Mutational analysis of a nanobody designed against a Pyrococcus Mrr domain protein

The target was a restriction endonuclease type IV Mrr domain-containing protein from Pyrococcus.

Target sequence: MFVNRRNELGVYVLEVKWKNKPATYKDVEKFVKKVKKEFGSAEMFFFSRSGFTEKARKLCERKGIKMITLKDLELTS

Starting nanobody, numbered sequentially rather than by an antibody scheme: QVQLQESGGGLVQPGGSLRLSCAASGTSVDDPLFGWYRQAPGKERELVASIITPGYIHYAESVEGRFTISRDNVKNTLYLQMNSLKPEDTAMYYCRDVLRDSWGQGTQVTVSS

Backbone model:
């Protein structure tokens, strides 16, 4: 699920994975490609209900993608 | 700038109901990730319910089956319907736009006989 919004600093985008399995490297790679093609650059968020594989997490960190899980919602800071 | 204003709190007897409202401006309640949180005296703030576009909803175990999160895009307002209230639900309740990390001022809910 891909959602985009605009704020005063530019475009931000969110990918949502609501599945039993963690987001994979391929899932994150597809998201990055879509964002670059459609917006060039954007503040990127990726929500995955079941978390991220280690490879997916490292790609998110490298690309500056803010990762969000259900556990992260429960932690208010 | 994002502004969130909660209302609808009050004093209610155990077993009663309240509906909290969070009026939003500077953002849309159709934004992908909103939540209700609460903080009881001397405790840390905790997630009560979250709503994620297009309509994924998560509840804390302690409120599941009693509370319902919803939104009204016409009024740009987020709701929390609270049924079967218990004394342990007593807290200050806050709404949050998670991606913008913006909080309302809170509305007090007190459940007491």
């Amino acid at each position: 699920m891909f959602v985009n919004r605009r704020n005063e600093l530019g475009v931000y985008v969110l990918e949502v994975k609501w599945k039993n399995k963690p987001a994979t490297y391929k899932d994150v790679e597809k998201f990055v490609k879509k964002v670059k093609k459609e917006f060039g650059s954007a503040e990127m968020f990726f929500f995955s209900r079941s978390g991220f594989t280690e490879k997916a997490r490292k790609l998110c960190e490298r690309k500056g993608i803010k990762m969000i899980t259900l556990k992260d919602l429960e932690l208010t800071s | 700038q994002v502004q969130l204003q909660e209302s609808g709190g009050g004093l209610v007897q155990p077993g009663g109901s309240l509906r909290l409202s969070c009026a939003a401006s500077g953002t849309s309640v159709d934004d992908p990730l909103f939540g209700w949180y609460r903080q009881a005296p001397g405790k840390e703030r905790e997630l009560v319910a979250s709503i994620i576009t297009p309509g994924y909803i998560h509840y804390a175990e302690s409120v599941e089956g009693r509370f319902t999160i919803s939104r009204d895009n016409v009024k740009n307002t987020l709701y929390l319907q609270m049924n079967s209230l218990k004394p342990e639900d007593t807290a200050m309740y806050y709404c949050r736009d998670v991606l913008r990390d913006s909080w309302g001022q809170g509305t007090q809910v007190t459940v007491s006989s």

All structures were predicted, and the binding outcomes were computed from their interfaces rather than measured.

(1) T53I replaced a CDR2 threonine that only grazed target Met1, Val3 and Val16. The mutation was expected to enhance affinity, and the mutant became the baseline. Ile53 packed against target Met1 and Val16, which lost their respective contacts with binder Pro54 and Tyr56, while binder Leu33 reached target Phe47. The local repacking may have helped, although this comparison could not distinguish the benefit of gaining isoleucine from that of losing threonine.

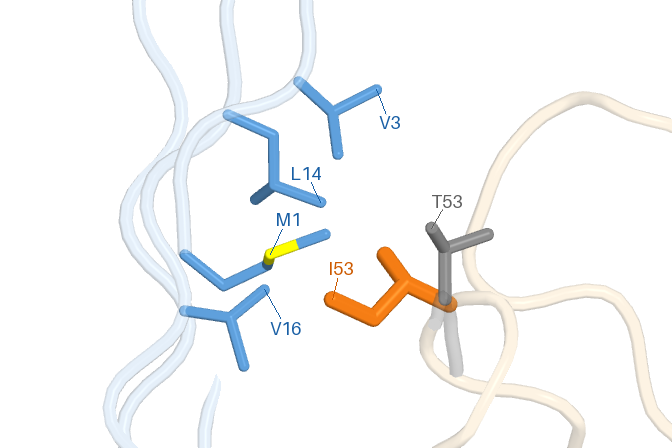
T53I, with the old side chain in gray, the new one in orange, and target Met1, Val3, Leu14 and Val16 in blue. In every panel, a dashed line is a polar contact in that particular model; the description keeps to bonds found in a majority of the models.

(2) I53L moved the branch point of the side chain lying against target Met1 and Val16. Predicted affinity was essentially unchanged, and Ile53 was kept. Leu53 retained only the Val16 contact, and binder Tyr56 returned to that valine, suggesting that neighboring side chains could share this surface in several ways.

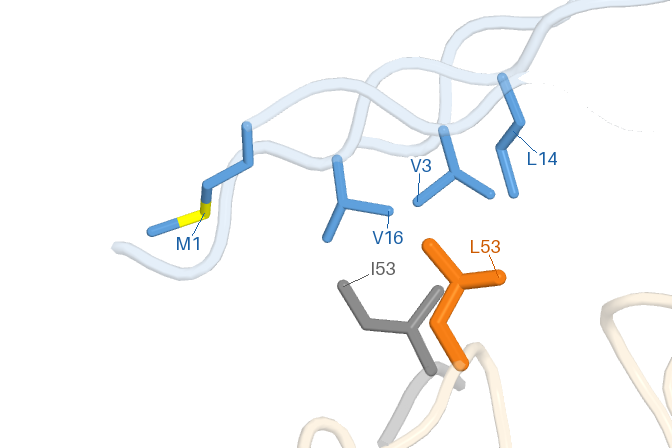
I53L beside target Met1, Val3, Leu14 and Val16.

(3) I53S put a small polar residue in place of the same isoleucine on target Met1 and Val16. No appreciable change in affinity was expected, so the baseline stood. Ser53 only brushed target Val3 and Val16, binder Pro54 and Tyr56 recovered their original contacts, and binder Leu33 left target Phe47. Because serine matched isoleucine, hydrophobic bulk alone could not explain the advantage over threonine.

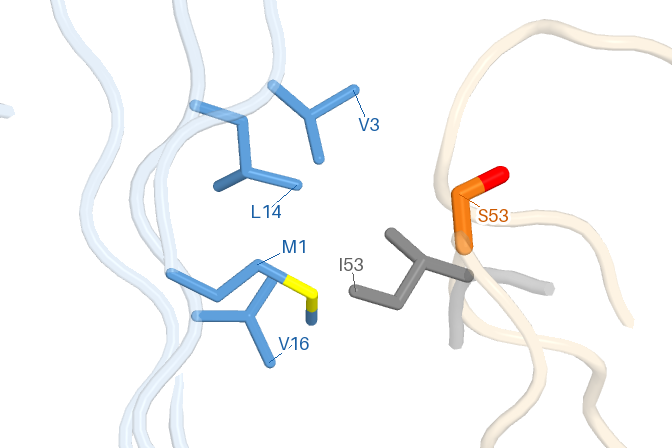
I53S beside target Met1, Val3, Leu14 and Val16.

(4) L33F introduced an aromatic ring where a CDR1 leucine rested on target Phe47 and Ile68. The mutant was predicted to bind about as well as the baseline and was not adopted. Phe33 additionally reached target Leu14 and Leu73, but binder Asp30 lost its salt bridge to target Arg5, and binder Ile53 left target Met1. This hydrophobic patch apparently accommodated a larger residue without net benefit.

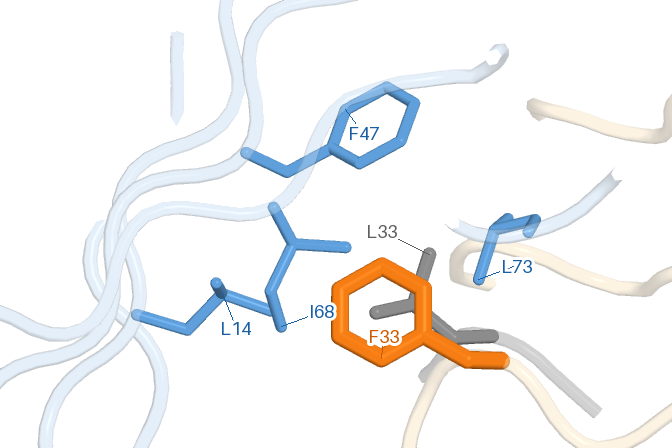
L33F among target Leu14, Phe47, Ile68 and Leu73.

(5) I52L/R96V altered a CDR2 isoleucine seated on target Val16, Trp18 and Phe47, and a CDR3 arginine in marginal contact with target Leu73 and Leu75. The pair was expected to reduce affinity and was discarded. Leu52 kept only Trp18, and Val96 made no consistent contact. The nanobody shifted, gaining contacts with target Phe2 and Asn4 but losing the Asp30 salt bridge and bringing binder Arg100 near target Arg6. Poorer packing and charge repulsion were plausible causes, attributable to neither mutation alone.

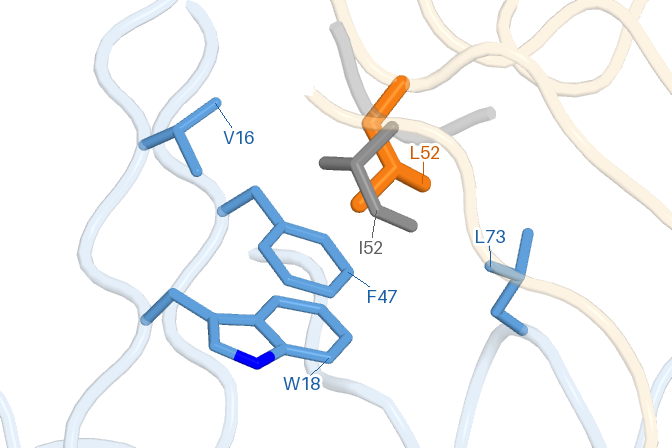
I52L beside target Val16, Trp18, Phe47 and Leu73.

(6) D30G/L99I changed a CDR1 aspartate that held target Arg5 by a salt bridge and a backbone hydrogen bond, and a CDR3 leucine lying on target Tyr12 and Phe45. Together the mutations were expected to enhance affinity, and both joined T53I in the baseline. Gly30 had no persistent contact, while Ile99 met the same two aromatic rings. The contacts did not explain the gain; greater backbone freedom at glycine or a closer fit of β-branched isoleucine may have contributed.

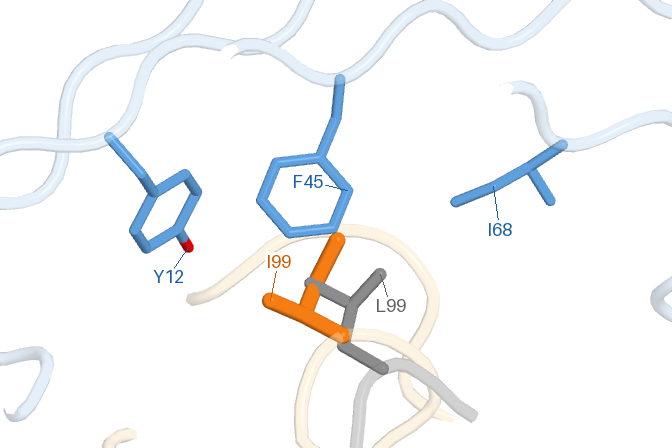
L99I beside target Tyr12, Phe45 and Ile68.

(7) I52M/I53L replaced adjacent CDR2 isoleucines, the first then touching target Trp18 and Phe47 and the second target Val16. A reduction in affinity was expected, so both isoleucines stayed. Met52 added target Val16 and Leu53 added target Phe2 and Val3, while binder Leu33 exchanged target Phe47 for Leu73. The wider contacts did not account for the loss. Since I53L alone had been neutral on the earlier baseline, the flexible methionine was the likelier cause.

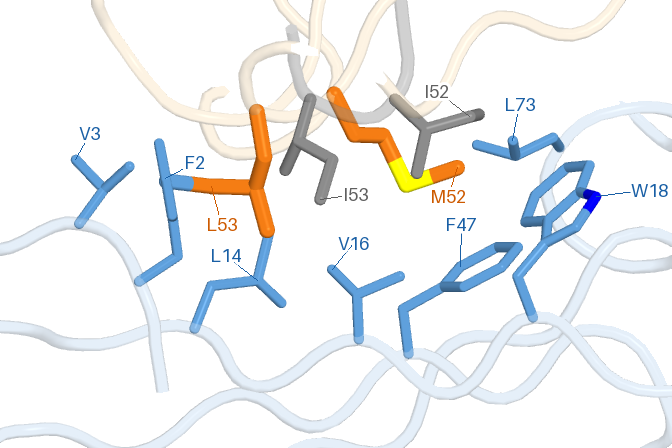
I52M/I53L with target Phe2, Val3, Leu14, Val16, Trp18, Phe47 and Leu73.

(8) P32I/I99L exchanged the CDR1 proline on target Leu14 and reverted the CDR3 isoleucine on target Tyr12 and Phe45. This combination was expected to reduce affinity and was dropped. Ile32 spread across target Phe2, Tyr12 and Leu14, whereas Leu99 touched only Phe45. Either the loss of proline's restraint on the loop or the separation of residue 99 from Tyr12 could have been responsible.

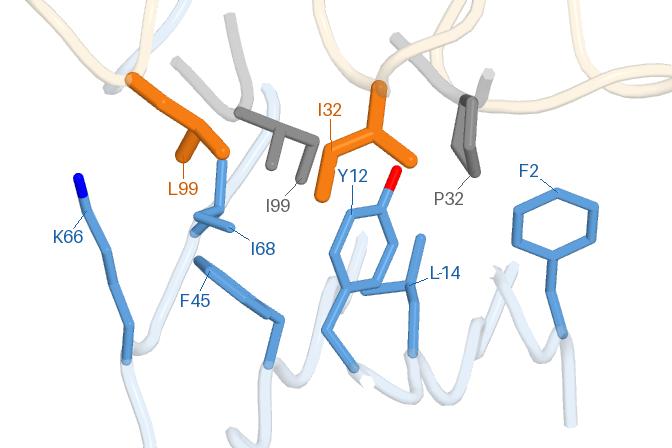
P32I/I99L with target Phe2, Tyr12, Leu14, Phe45, Lys66 and Ile68.

(9) L33M substituted an unbranched side chain for the leucine contacting target Phe47 and Ile68. Affinity was expected to remain similar, and the baseline was retained. Met33 preserved both contacts and added target Leu73. As with phenylalanine, the patch seemed to accept another nonpolar residue without rewarding its longer reach.

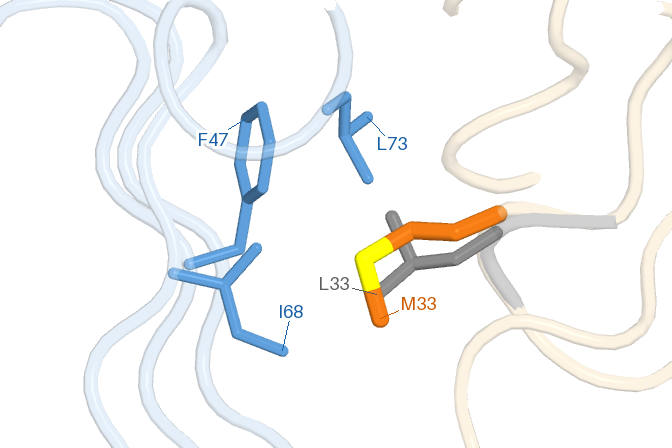
L33M among target Phe47, Ile68 and Leu73.

(10) P32N/L33K changed the proline on target Leu14 together with the leucine on target Phe47 and Ile68. The mutations were expected to reduce affinity sharply and were not carried forward. No reliable binding orientation emerged, so new contacts could not be assigned. Burying an amide and a charged amine against nonpolar residues would probably be costly, although their separate effects remained unknown.

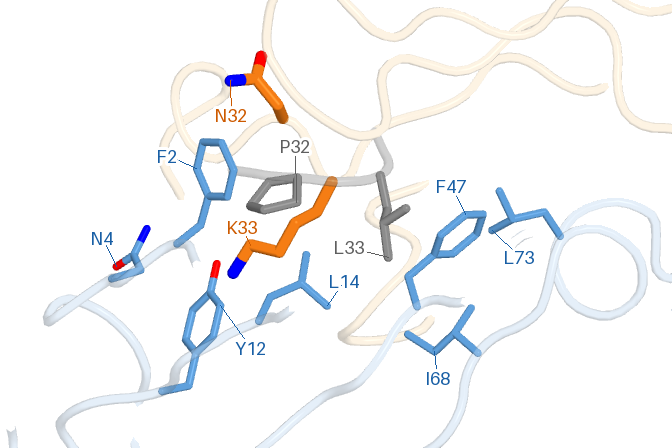
P32N/L33K laid onto the earlier design's pose, with target Phe2, Asn4, Tyr12, Leu14, Phe47, Ile68 and Leu73.

(11) S28N/R96K replaced a CDR1 serine lacking any stable target contact and the CDR3 arginine that skimmed target Leu73. The expected effect on affinity was negligible, and neither mutation was kept. Asn28 lay against target Arg6, Lys96 had no regular partner, and binder Leu33 gained target Leu73. Both mutated positions appeared peripheral to the interface.

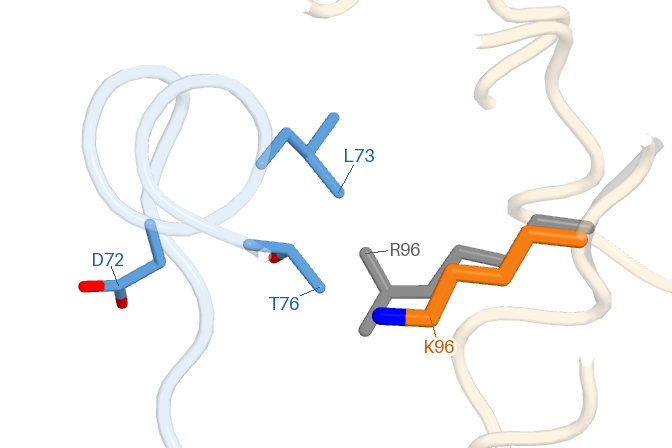
R96K near target Asp72, Leu73 and Thr76.

(12) D31E/S50R lengthened a CDR1 aspartate hydrogen-bonded to target Tyr12 and replaced a CDR2 serine lightly touching target Leu73. A large reduction in affinity was expected, and the baseline stood. The mutant could not be placed on the target with confidence. One possibility was that a bulky, charged arginine could not fit beside the nonpolar Leu73, but this mutant did not separate the two changes.

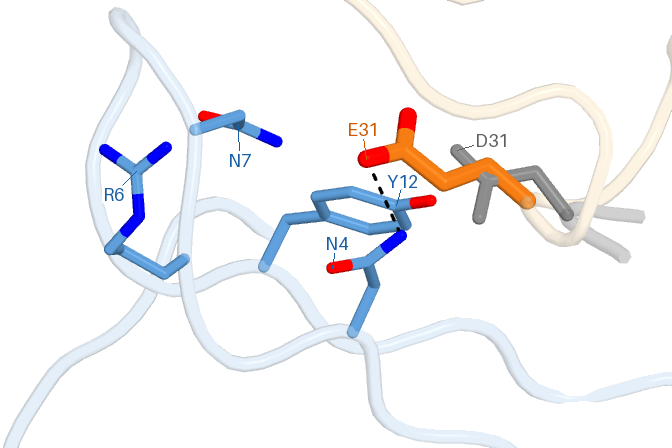
D31E near target Asn4, Arg6, Asn7 and Tyr12.

(13) I52L/I99L converted two isoleucines to leucine, one on target Trp18 and Phe47 and the other on target Tyr12 and Phe45. These exchanges were expected to reduce affinity greatly and were rejected. Leu52 kept both partners, but Leu99 lost Tyr12 and binder Leu33 lost Phe47; binder Arg45 and Arg96 gained contacts near the target's C terminus. Such modest changes did not explain the size of the effect, though β-branching may have mattered at one or both sites.

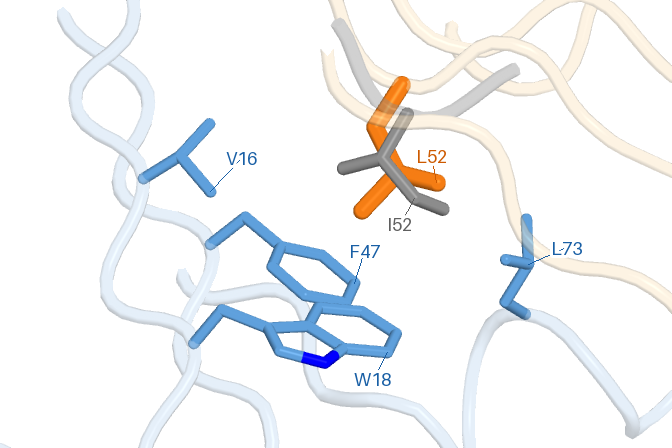
I52L with target Val16, Trp18, Phe47 and Leu73.

(14) I53L was made alone on the current baseline, where Ile53 contacted target Val16. It was expected to leave affinity much the same and was not retained. Leu53 touched target Phe2 and Val16, and binder Pro32, Leu33 and Ile52 each extended their packing. This result strengthened the inference that I52M had driven the loss in mutant 7.

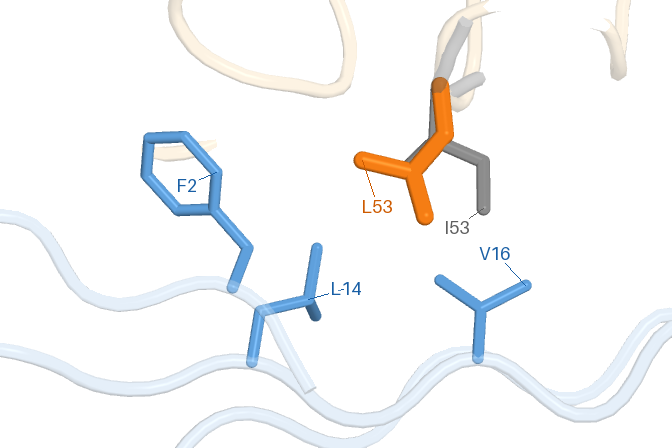
I53L beside target Phe2, Leu14 and Val16.

(15) D31E alone added a methylene to the aspartate hydrogen-bonded to target Tyr12. Predicted affinity held steady, and Asp31 remained. Glu31 preserved the hydrogen bond and also leaned on the tyrosine. Either acid therefore seemed adequate, pointing to S50R as the main liability in mutant 12.

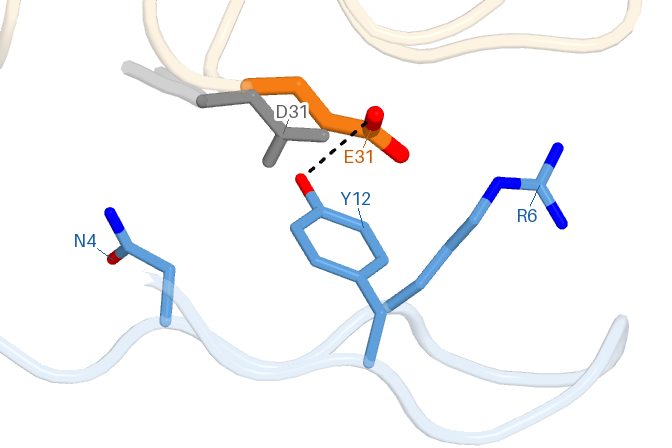
D31E near target Asn4, Arg6 and Tyr12.

(16) T27S removed a methyl group from a CDR1 threonine with no lasting target contact. Little effect on affinity was expected, and the baseline was unchanged. Ser27 likewise found no partner, consistent with a position outside the binding surface.

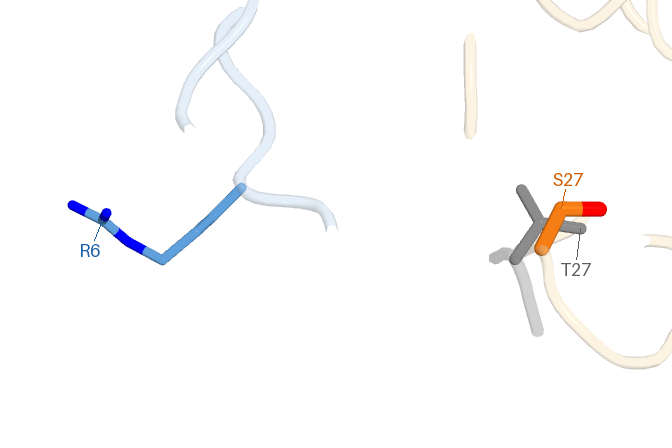
T27S shown with target Arg6.

(17) H58K replaced a CDR2 histidine that rested on target Leu70 and hydrogen-bonded to target Glu74. The mutation was expected to reduce affinity, so histidine was kept. Lys58 still touched Leu70 but lost the hydrogen bond and formed no salt bridge in its place. The compact imidazole probably suited this helical surface better than a flexible chain, despite lysine's complementary charge.

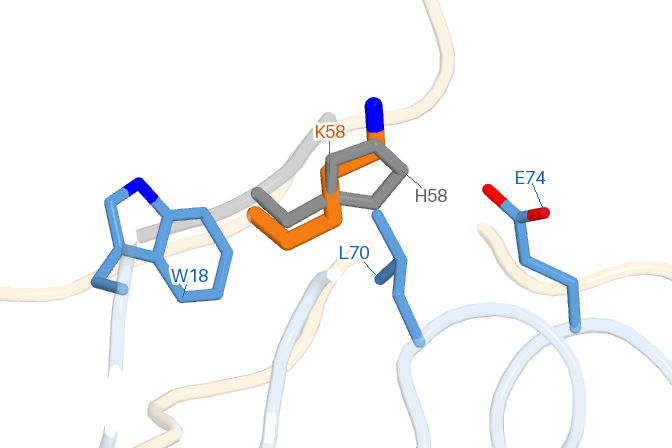
H58K beside target Trp18, Leu70 and Glu74.

(18) L33I shifted the branch point of the leucine on target Phe47 and Ile68. Enhanced affinity was expected, and the mutation entered the baseline. Ile33 packed instead against target Leu14 and Leu73, binder Ile52 regained target Val16, and binder Asp31 lost its hydrogen bond to target Tyr12. Phe33 had also reached Leu14 and Leu73 without benefit, so the compact β-branched shape was a likelier explanation than the choice of partners.

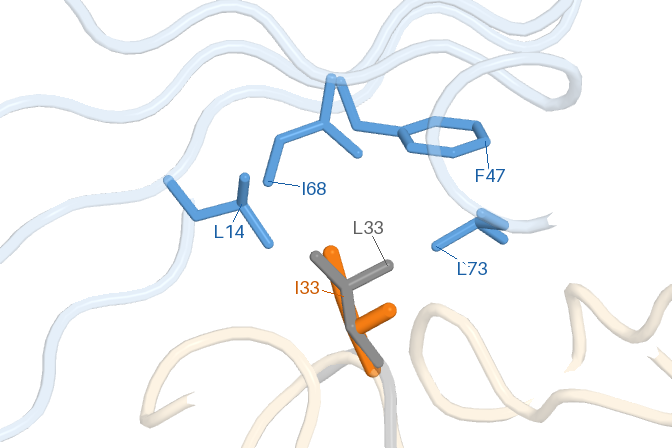
L33I among target Leu14, Phe47, Ile68 and Leu73.

(19) R96K alone changed the arginine, which now made glancing contact with target Leu73 and Thr76. It was expected neither to enhance nor to reduce affinity, and Arg96 stayed. Lys96 made no sustained contact, again suggesting that the guanidinium group contributed little.

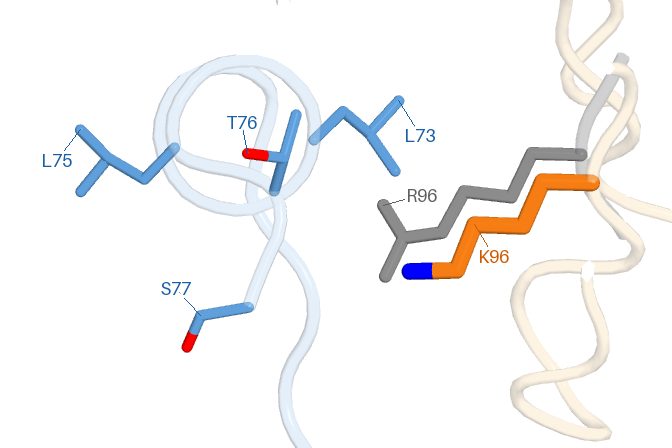
R96K near target Leu73, Leu75, Thr76 and Ser77.

The best design was mutant 18, carrying D30G/L33I/T53I/L99I. Its interface was modelled with confidence, and the mutations together were expected to enhance affinity greatly over the starting nanobody.

Final sequence: QVQLQESGGGLVQPGGSLRLSCAASGTSVGDPIFGWYRQAPGKERELVASIIIPGYIHYAESVEGRFTISRDNVKNTLYLQMNSLKPEDTAMYYCRDVIRDSWGQGTQVTVSS

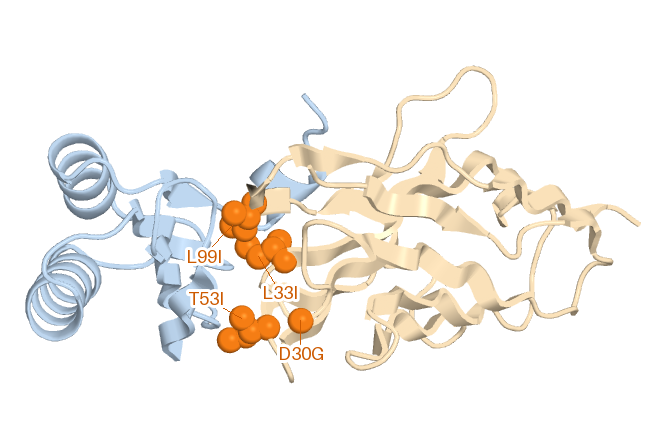
The final complex, with the target in pale blue, the binder in pale orange, and side chains differing from the start as orange spheres.

Overall, the predictions favored a largely hydrophobic interface built around β-branched side chains: binder Ile33 on target Leu14 and Leu73, Ile52 on target Val16, Trp18 and Phe47, and Ile99 on target Tyr12 and Phe45. Only the first of these preferences was isolated by a single mutation. Around them, binder Pro32 covered target Val3 and Leu14, Tyr56 met target Trp18, and His58 met target Leu70. Binder Tyr37, Leu47, Val98 and Trp103, never varied, together covered target Leu73, Glu74 and Thr76. At the polar edge, target Arg5 was held by the backbone of binder Gly30 and a salt bridge from Asp31.

The predictions tolerated either acid at binder position 31, isoleucine, leucine or serine at 53, and conservative changes at 27, 28 and 96. They disfavored lysine at 58 and the combinations that replaced Pro32, Ile52 or Ile99. The largest predicted losses came from paired leucines at 52 and 99 and from mutants that placed a positive charge at 33 or 50, facing the target's nonpolar surface. Additional contacts alone were a poor guide to predicted affinity, and side-chain shape appeared to matter more.